Step by step through mutations in an antibody Fv against a Hafnia tail fiber assembly protein

The target is a tail fiber assembly protein from Hafnia, possibly one domain of it: MFDNAVIKNPRTNNKAIYIDLDIDCDGEIYPYTATPTDTEVSSVVLYHRALAGDFGEVVILDRDFAAENEAIKSERIGEADRQIALLNDAIELDMATEGEKEAFTTWRKYRVLLNRIDTNGHDIEWPTPPQ
The starting antibody Fv, numbered sequentially along each chain: VH: EVQLQESGPSLVKPSQTLSLTCSVTGDSVSKFPYSWIRKFPGNKLEYMGYIDFEGDTLYHPSLKSRISITRDTSKNQYYLQLNSVTTEDTATYYCARYGLAYWGQGTSVTVSS VL: DIVLTQSPATLSVTPGDSVSLSCRASQSVYTLLHWYQQKSHESPRLLIKYASELVSGIPSRFSGSGSGTDFTLSINSVETEDFGMYFCQQDLNFLFTFGGGTKLEIK

The two are predicted to dock like this:
Amino acid sequence: MFDNAVIKNPRTNNKAIYIDLDIDCDGEIYPYTATPTDTEVSSVVLYHRALAGDFGEVVILDRDFAAENEAIKSERIGEADRQIALLNDAIELDMATEGEKEAFTTWRKYRVLLNRIDTNGHDIEWPTPPQ
Amino acid sequence: EVQLQESGPSLVKPSQTLSLTCSVTGDSVSKFPYSWIRKFPGNKLEYMGYIDFEGDTLYHPSLKSRISITRDTSKNQYYLQLNSVTTEDTATYYCARYGLAYWGQGTSVTVSS
Amino acid sequence: DIVLTQSPATLSVTPGDSVSLSCRASQSVYTLLHWYQQKSHESPRLLIKYASELVSGIPSRFSGSGSGTDFTLSINSVETEDFGMYFCQQDLNFLFTFGGGTKLEIK
Repeated sequence: MFDNAVIKNPRTNNKAIYIDLDIDCDGEIYPYTATPTDTEVSSVVLYHRALAGDFGEVVILDRDFAAENEAIKSERIGEADRQIALLNDAIELDMATEGEKEAFTTWRKYRVLLNRIDTNGHDIEWPTPPQ
Repeated sequence: EVQLQESGPSLVKPSQTLSLTCSVTGDSVSKFPYSWIRKFPGNKLEYMGYIDFEGDTLYHPSLKSRISITRDTSKNQYYLQLNSVTTEDTATYYCARYGLAYWGQGTSVTVSS
Repeated sequence: DIVLTQSPATLSVTPGDSVSLSCRASQSVYTLLHWYQQKSHESPRLLIKYASELVSGIPSRFSGSGSGTDFTLSINSVETEDFGMYFCQQDLNFLFTFGGGTKLEIK
């Protein structure tokens, strides 16, 4: 258990699955996710305490799907950039295999498709990442 | 100070619907879960169900076909309906906040013809 | 359904005795177990929450212990005002269940 910690700011957008908490240890804030099915006993106990109102009113969160989709897009573009840079190094040093040359084209095509994703749209069809 | 007060009939005939009101002061029914509990003759306690801070309900399985818990946040009240009562529903009925630290004084309900 | 079994059903004691009341759960409830006192013509009063946390305003002669399936309420040096019914209650299953109660009575 968290001796001397202050537990506060319970919040969730799906109370059946989880409640997020802040654990304030002498001014240091640690976010914590409490769930009813966790293998850690303290997580299960904290979840039920939060539902009971022990930490105050539970704030109901709205999901920002556009922000979530933008985070996915940004992460996937970052991986594509990394792969393309590595493959390009091999190509520029005349060390690339034929498979690496093909992968270079495939990753660049994937990145083009990612950049075209409208993160404000509905029913986004994410391109399949190479290998 | 959180206070809860049950109100409703003390006598209900078999097969009718029992309807009770819990009036809450010092707190909001929209912020925390609120419960109905009953005590039978012989000192047996039964948790009947609750309505939570989103208005979602959970009911004891043995009562699920007969029970309804609702609320009116503008009046700061929540309600119990128990359909098709029998003499086995004779009990003292309590409203309580979910953590069960705050209880009403209870209202005695007799089901008798 | 989580079944809570309280024992003994009745416990007869003299004021000044120390006693222990048992509550056993049919499956683990972790520490999500609470103890109540109910005297004649009163609403239940919460004594111990989460197995061992003494509620503010409850005398320190009351204490709770246990986790999982076996729980104990202890009263050190029973006073005449302590006679009445004692219930355990769990809130793991969202559908709270109560034990059948232990009656603490004067010998």
The structures and the effects on binding below are all computed, so treat them as reasonable guesses from a structure prediction model, not as measurements.

Versus the working design, which at this point is the starting antibody, light-chain Y50→H is predicted to bind far worse. Y50 sits in CDR-L2, where it packs against target R49 and hydrogen-bonds to target D54. With histidine there, the model no longer settles on a confident placement, so there are no new contacts to compare. A likely reason is that the smaller ring covers R49 less well. Y50 stays.

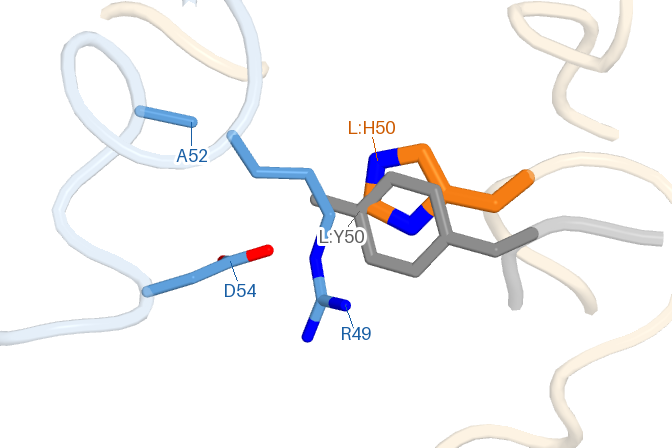
Light-chain Y50→H, with the old side chain in gray, the new one in orange and target residues R49, A52 and D54 in blue. Throughout, dashed lines are the polar contacts of just the one model drawn; some don't hold up in repeat predictions, and the text doesn't count them.

In the variant with heavy-chain F32→L, heavy-chain E54→L and light-chain E53→A, recognition of the target is predicted to be much poorer. F32, in CDR-H1, lies against target G53, G56 and E57. E54, in CDR-H2, forms a salt bridge with target K15 and also touches I60. Light-chain E53, in CDR-L2, pairs with target R49. The variant has no reliable pose, and the loss of two acids that face basic residues may be part of why. The three mutations can't be separated here, and none is kept.

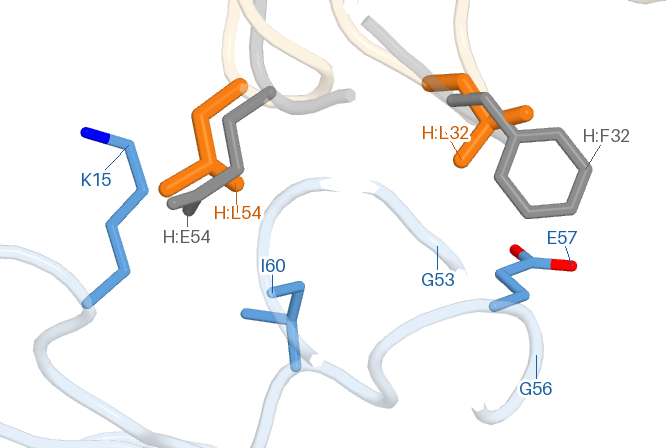
Heavy-chain E54→L and F32→L, with target residues K15, G53, G56, E57 and I60.

Let's talk about heavy-chain D52→W, heavy-chain G99→F and light-chain E53→Y together. The prediction is that they hurt binding badly. D52, in CDR-H2, is another acid in a salt bridge with target K15, and light-chain E53 again gives up its pairing with target R49. G99, in CDR-H3, has only a marginal contact with target A52. No dependable pose comes back. The swaps remove two negative charges and add three bulky rings, either of which could plausibly be the problem. The working design is unchanged.

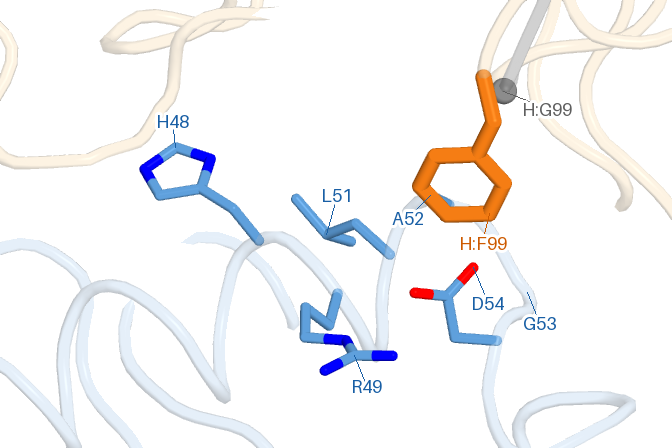
Heavy-chain G99→F, with the variant laid onto the earlier design's pose, near target residues H48, R49, L51, A52, G53 and D54.

With heavy-chain D52→P, F53→G and E54→L, binding is predicted to come out far weaker than for the working design. All three are neighbors in CDR-H2. D52 and E54 both hold target K15 through salt bridges, while the F53 ring packs on K15, L51, V58 and I60. The variant has no trustworthy placement. Presumably it suffers from losing both charge and greasy surface at once, though the shares can't be divided. The original three residues remain.

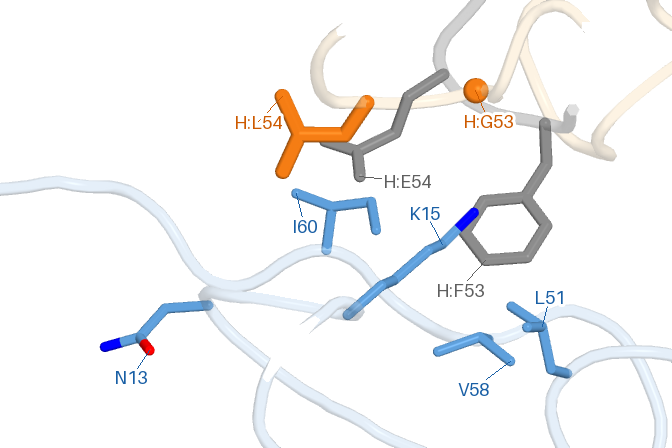
Heavy-chain E54→L and F53→G, with target residues N13, K15, L51, V58 and I60.

Quick pass on light-chain D91→Y: it is predicted to hurt binding severely. D91 is in CDR-L3, and its contact is a hydrogen bond from its own backbone to target H48, so the acid side chain isn't what makes the listed contact. Even so, the tyrosine variant yields no confident arrangement. My guess is that the much larger side chain is hard to fit at this spot. D91 stays.

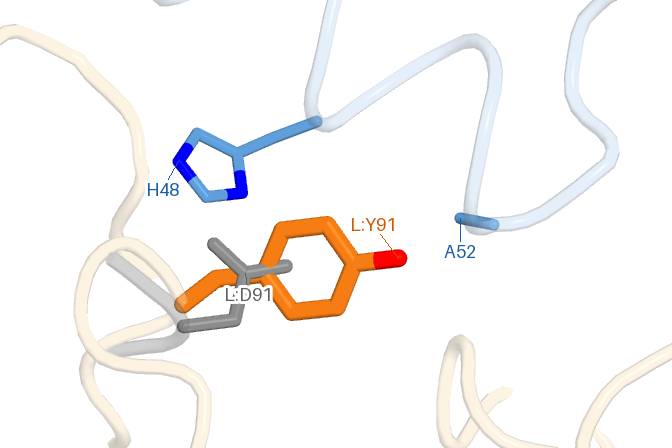
Light-chain D91→Y, with target residues H48 and A52.

Entry for the heavy-chain P33→I variant. Verdict: predicted to be an improved binder. Position 33 is in CDR-H1, and the proline there only grazes target L51. Isoleucine packs properly against it. That suits the chemistry, since one aliphatic side chain meets another, and as this is a single mutation the predicted gain belongs to it. I33 is carried forward into the working design.

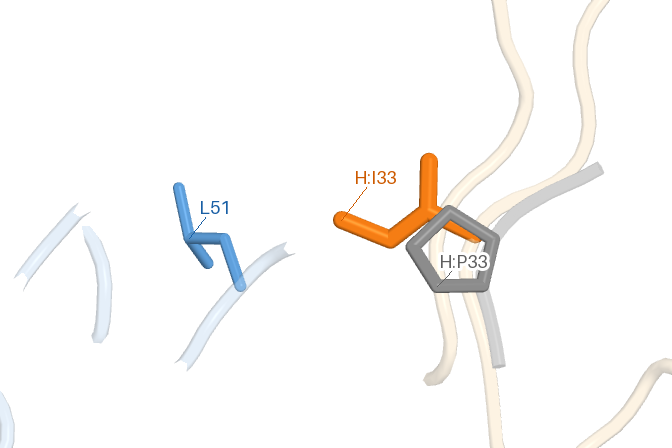
Heavy-chain P33→I, with target residue L51.

Versus the new working design, light-chain Y50→H is predicted to bind worse. This is the same CDR-L2 mutation as in the first step, now alongside I33, and this time there is a pose to read. The histidine still packs on target R49 and still hydrogen-bonds to target D54. What disappears is the neighboring salt bridge between light-chain E53 and target R49, and that loss probably accounts for some of the drop. Y50 stays again.

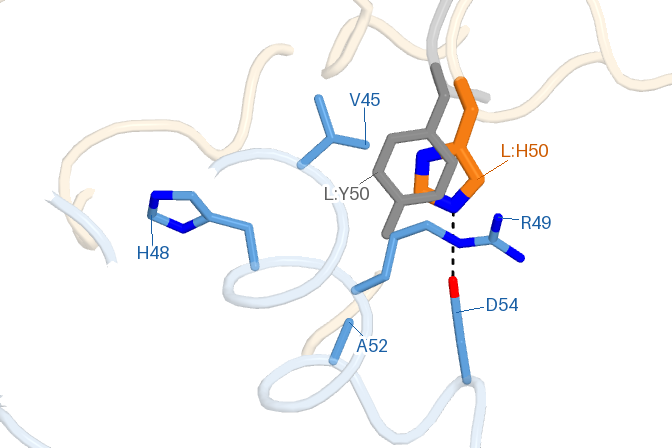
Light-chain Y50→H in the design carrying I33, with target residues V45, H48, R49, A52 and D54.

In the variant with heavy-chain E54→R, light-chain Y30→K and light-chain Y50→F, recognition of the target is predicted to be far poorer. E54 normally pairs with target K15, so arginine would set positive against positive. Y30, in CDR-L1, rests on target V41 and V44, two hydrophobic residues that offer a lysine's charge nothing. Phenylalanine at 50 keeps a ring but can't make tyrosine's hydrogen bond to target D54. The pose is unreliable, so these are suspicions about a group, not a diagnosis of one. None is adopted.

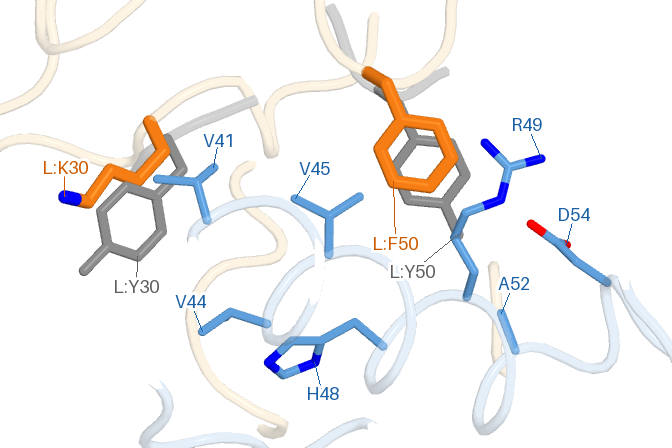
Light-chain Y30→K and Y50→F, with the variant laid onto the earlier design's pose, near target residues V41, V44, V45, H48, R49, A52 and D54.

Let's talk about light-chain L54→R. It isn't predicted to change binding to the target noticeably. Position 54 is in CDR-L2, but neither the leucine nor the arginine makes a lasting contact with the target, which fits the flat result. The working design keeps L54.

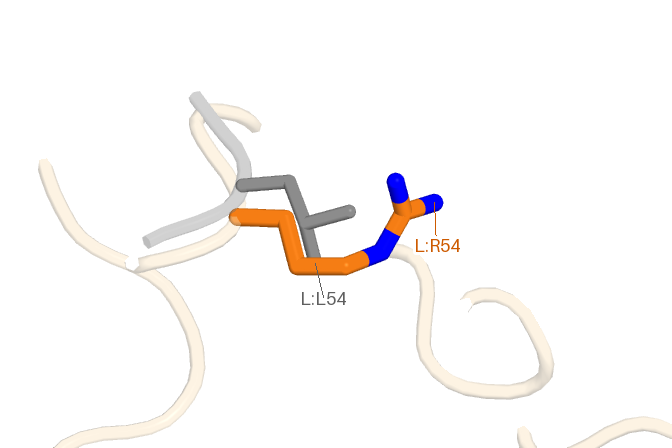
Light-chain L54→R, with no target residue close enough to be drawn.

With heavy-chain I33→L, light-chain L32→M and light-chain Y50→S, binding is predicted to come out far weaker than for the working design. Leucine at 33 retains only a slight touch on target L51. Methionine at 32, in CDR-L1, still packs on target V45 and H48 as leucine did. Serine at 50 loses both R49 and D54, presumably because it is too small to reach them. Light-chain Y30 also comes off V44, and the D91 backbone hydrogen bond to H48 goes. The serine looks like the heaviest loss, but the trio isn't separated. All three revert.

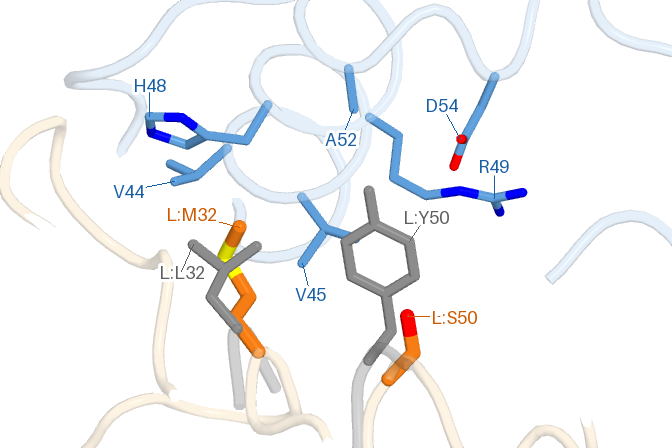
Light-chain L32→M and Y50→S, with target residues V44, V45, H48, R49, A52 and D54.

Quick pass on heavy-chain F32→Y, heavy-chain D56→L and light-chain L92→Y: together they are predicted to hurt binding. Tyrosine at 32 keeps the contacts with target G53, G56 and E57. At 92, in CDR-L3, the backbone hydrogen bond to target H48 survives, and the new ring adds contact with V44. D56, in CDR-H2, is different: it holds target K15 by a salt bridge, and leucine makes no stable contact at all. E54 loses its packing on K15 too, and light-chain F94 its packing on H48. Weakened charge pairing at K15 is the likeliest cause. Nothing is carried forward.

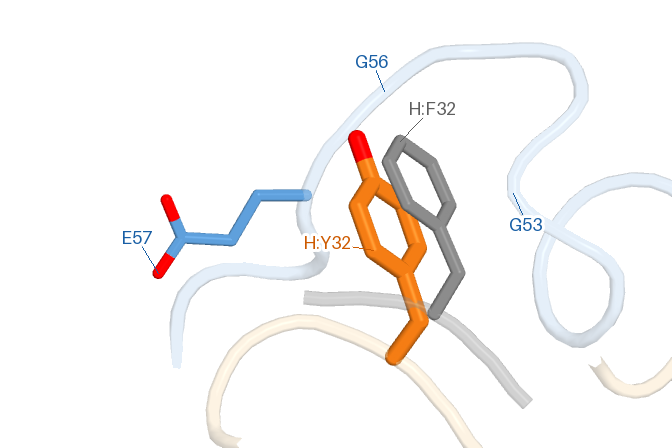
Heavy-chain F32→Y, with target residues G53, G56 and E57.

Entry for the variant with heavy-chain I33→L, heavy-chain G99→Y and light-chain Y30→K. Verdict: predicted to be a severely impaired binder. I33 packs on target L51, G99 sits close to target A52 with little contact, and Y30 covers target V41 and V44. No confident pose emerges, so the contacts can't say which change matters most. A charged lysine facing two valines is one plausible culprit. The working design stands.

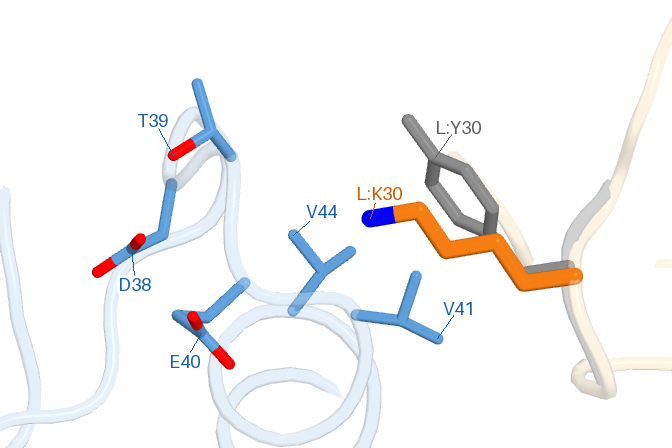
Light-chain Y30→K, with the variant laid onto the earlier design's pose, near target residues D38, T39, E40, V41 and V44.

Versus the working design, the combination of light-chain T31→Y, Y50→E and E53→Q is predicted to bind worse. Tyrosine at 31, in CDR-L1, gains packing on target V41 and V45. Glutamate at 50 forms a salt bridge with target R49 but gives up D54, while glutamine at 53 loses its hold on R49, so that charge pairing has in effect moved. Heavy-chain R97 picks up a hydrogen bond to the backbone of target A52. Against this, Y30 leaves V44, L32 leaves H48, and the D91 backbone bond to H48 is lost. The losses plausibly outweigh the gains. None of the three is kept.

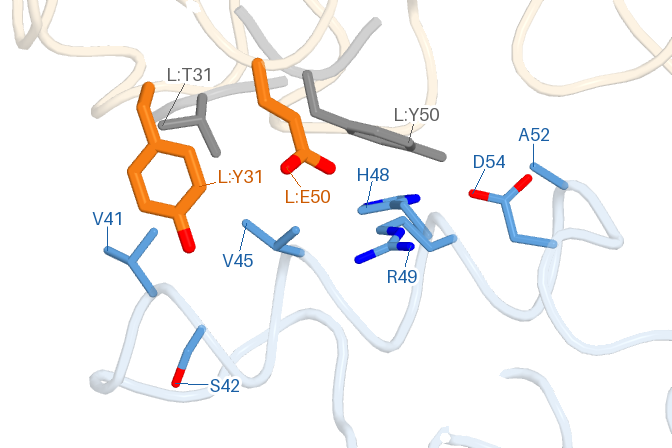
Light-chain Y50→E and T31→Y, with target residues V41, S42, V45, H48, R49, A52 and D54.

In the variant with heavy-chain A101→K, light-chain Y30→L and light-chain D91→A, recognition of the target is predicted to be better. Position 101, in CDR-H3, makes no lasting contact before or after. Leucine at 30 packs on the same target V41 and V44 as tyrosine did, a natural match of aliphatic with aliphatic. Alanine at 91 merely brushes H48, without the former backbone hydrogen bond. The listed contacts don't explain the gain, and it can't be pinned on one mutation. All three join the working design.

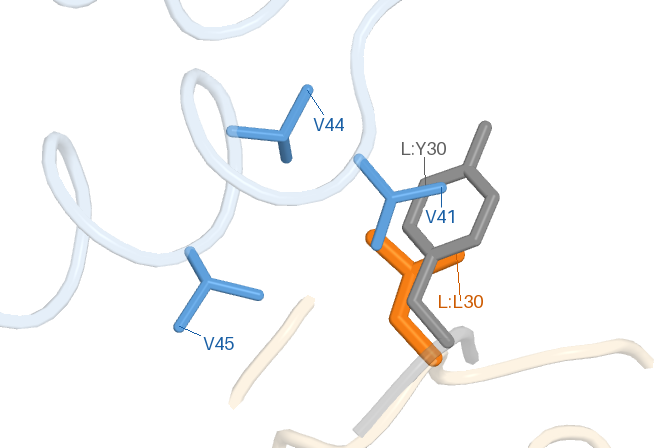
Light-chain Y30→L, with target residues V41, V44 and V45.

Let's talk about heavy-chain D52→E, heavy-chain Y98→L and light-chain L30→N. As a set, they are predicted to hurt binding badly. Glutamate at 52 keeps the salt bridge with target K15, and heavy-chain K31 even gains one with target E57. Leucine at 98, in CDR-H3, holds on to A52 but loses L51, and asparagine at 30 keeps V41 but loses V44. Less hydrophobic contact at those two positions is the probable weakness. The working design doesn't change.

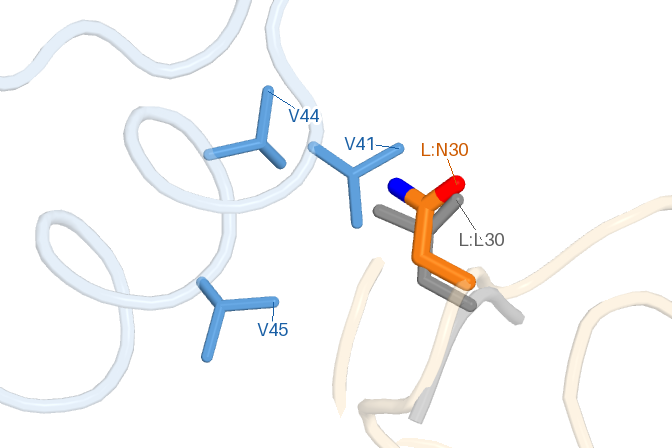
Light-chain L30→N, with target residues V41, V44 and V45.

With heavy-chain G99→W, light-chain T31→Y and light-chain L32→T, binding is predicted to come out far weaker than for the working design. On paper there are gains: tryptophan at 99 packs on target H48 and A52 and hydrogen-bonds to the H48 backbone, and tyrosine at 31 reaches V41 and V45. Threonine at 32 keeps V45 but drops H48. That one loss hardly accounts for so large a fall, so the contacts leave this result mostly unexplained. All three are dropped.

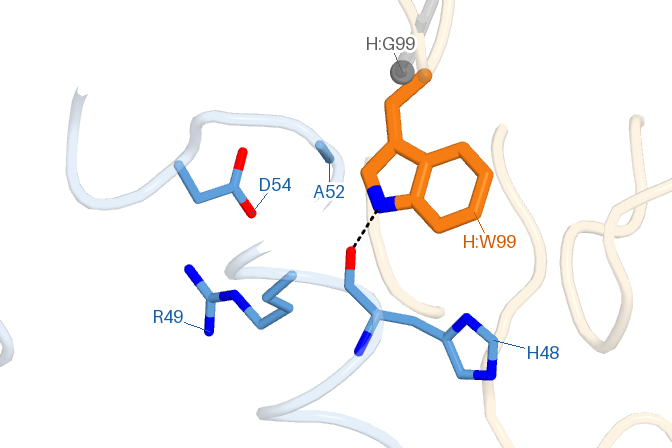
Heavy-chain G99→W, with target residues H48, R49, A52 and D54.

Quick pass on heavy-chain Y34→W, light-chain F94→L and light-chain F96→Y: as a group they are predicted to help binding. Positions 34, in CDR-H1, and 96, in CDR-L3, have no stable target contact in either version. F94 packs on target Y47, H48 and L51, while leucine only skims H48 and L51. Elsewhere, light-chain L30 now reaches V45 as well. One small gain beside a visible loss doesn't explain the improvement, and the credit can't be divided. All three are carried forward.

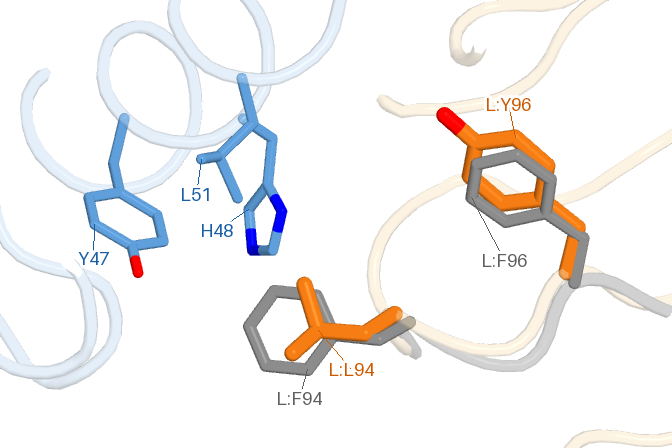
Light-chain F94→L and F96→Y, with target residues Y47, H48 and L51.

That working design is the overall best, and it is predicted to bind far better than the starting antibody. It carries heavy-chain P33→I, Y34→W and A101→K, and light-chain Y30→L, D91→A, F94→L and F96→Y.
The final sequence: VH: EVQLQESGPSLVKPSQTLSLTCSVTGDSVSKFIWSWIRKFPGNKLEYMGYIDFEGDTLYHPSLKSRISITRDTSKNQYYLQLNSVTTEDTATYYCARYGLKYWGQGTSVTVSS VL: DIVLTQSPATLSVTPGDSVSLSCRASQSVLTLLHWYQQKSHESPRLLIKYASELVSGIPSRFSGSGSGTDFTLSINSVETEDFGMYFCQQALNLLYTFGGGTKLEIK

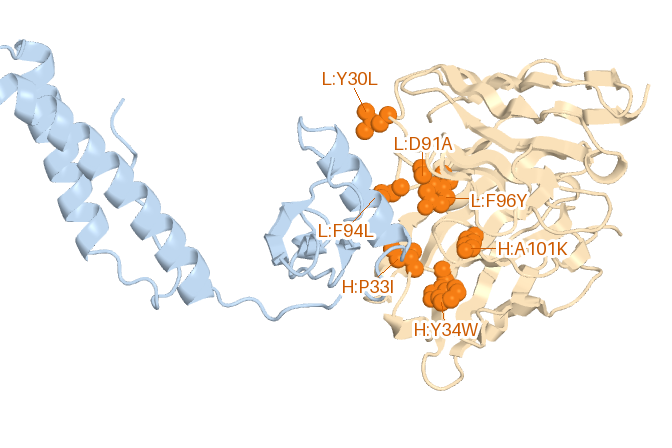
The whole final complex, with the target in pale blue, the binder in pale orange and the side chains that differ from the start as orange spheres.

So what does this target want from a binder? The predictions favor acids in CDR-H2 facing target K15: heavy-chain D52, E54 and D56. Every set that removes one of them fares worse, though always alongside other changes, and D52→E fails in company despite keeping its salt bridge. Between them, F53 supplies hydrophobic cover over L51, V58 and I60. The clearest single lesson is heavy-chain 33, where isoleucine packs on L51 and proline doesn't.

On the light chain, keep tyrosine at 50 for R49 and D54. Histidine is predicted to be worse on its own, twice, and phenylalanine, serine and glutamate all sit in losing sets. Keep E53 as the acid for R49. Position 30 faces valines, so it suits a hydrophobic residue such as leucine. Lysine and asparagine there appear only in variants that do worse. L32 also belongs to this greasy patch.

As for what to avoid, don't put positive charge opposite K15 or polar groups against the valines. Be wary of large aromatics at heavy-chain G99, which appear only in sets that do far worse, and of tyrosine at light-chain 91. Alanine is tolerated at 91, at least in the company it keeps here.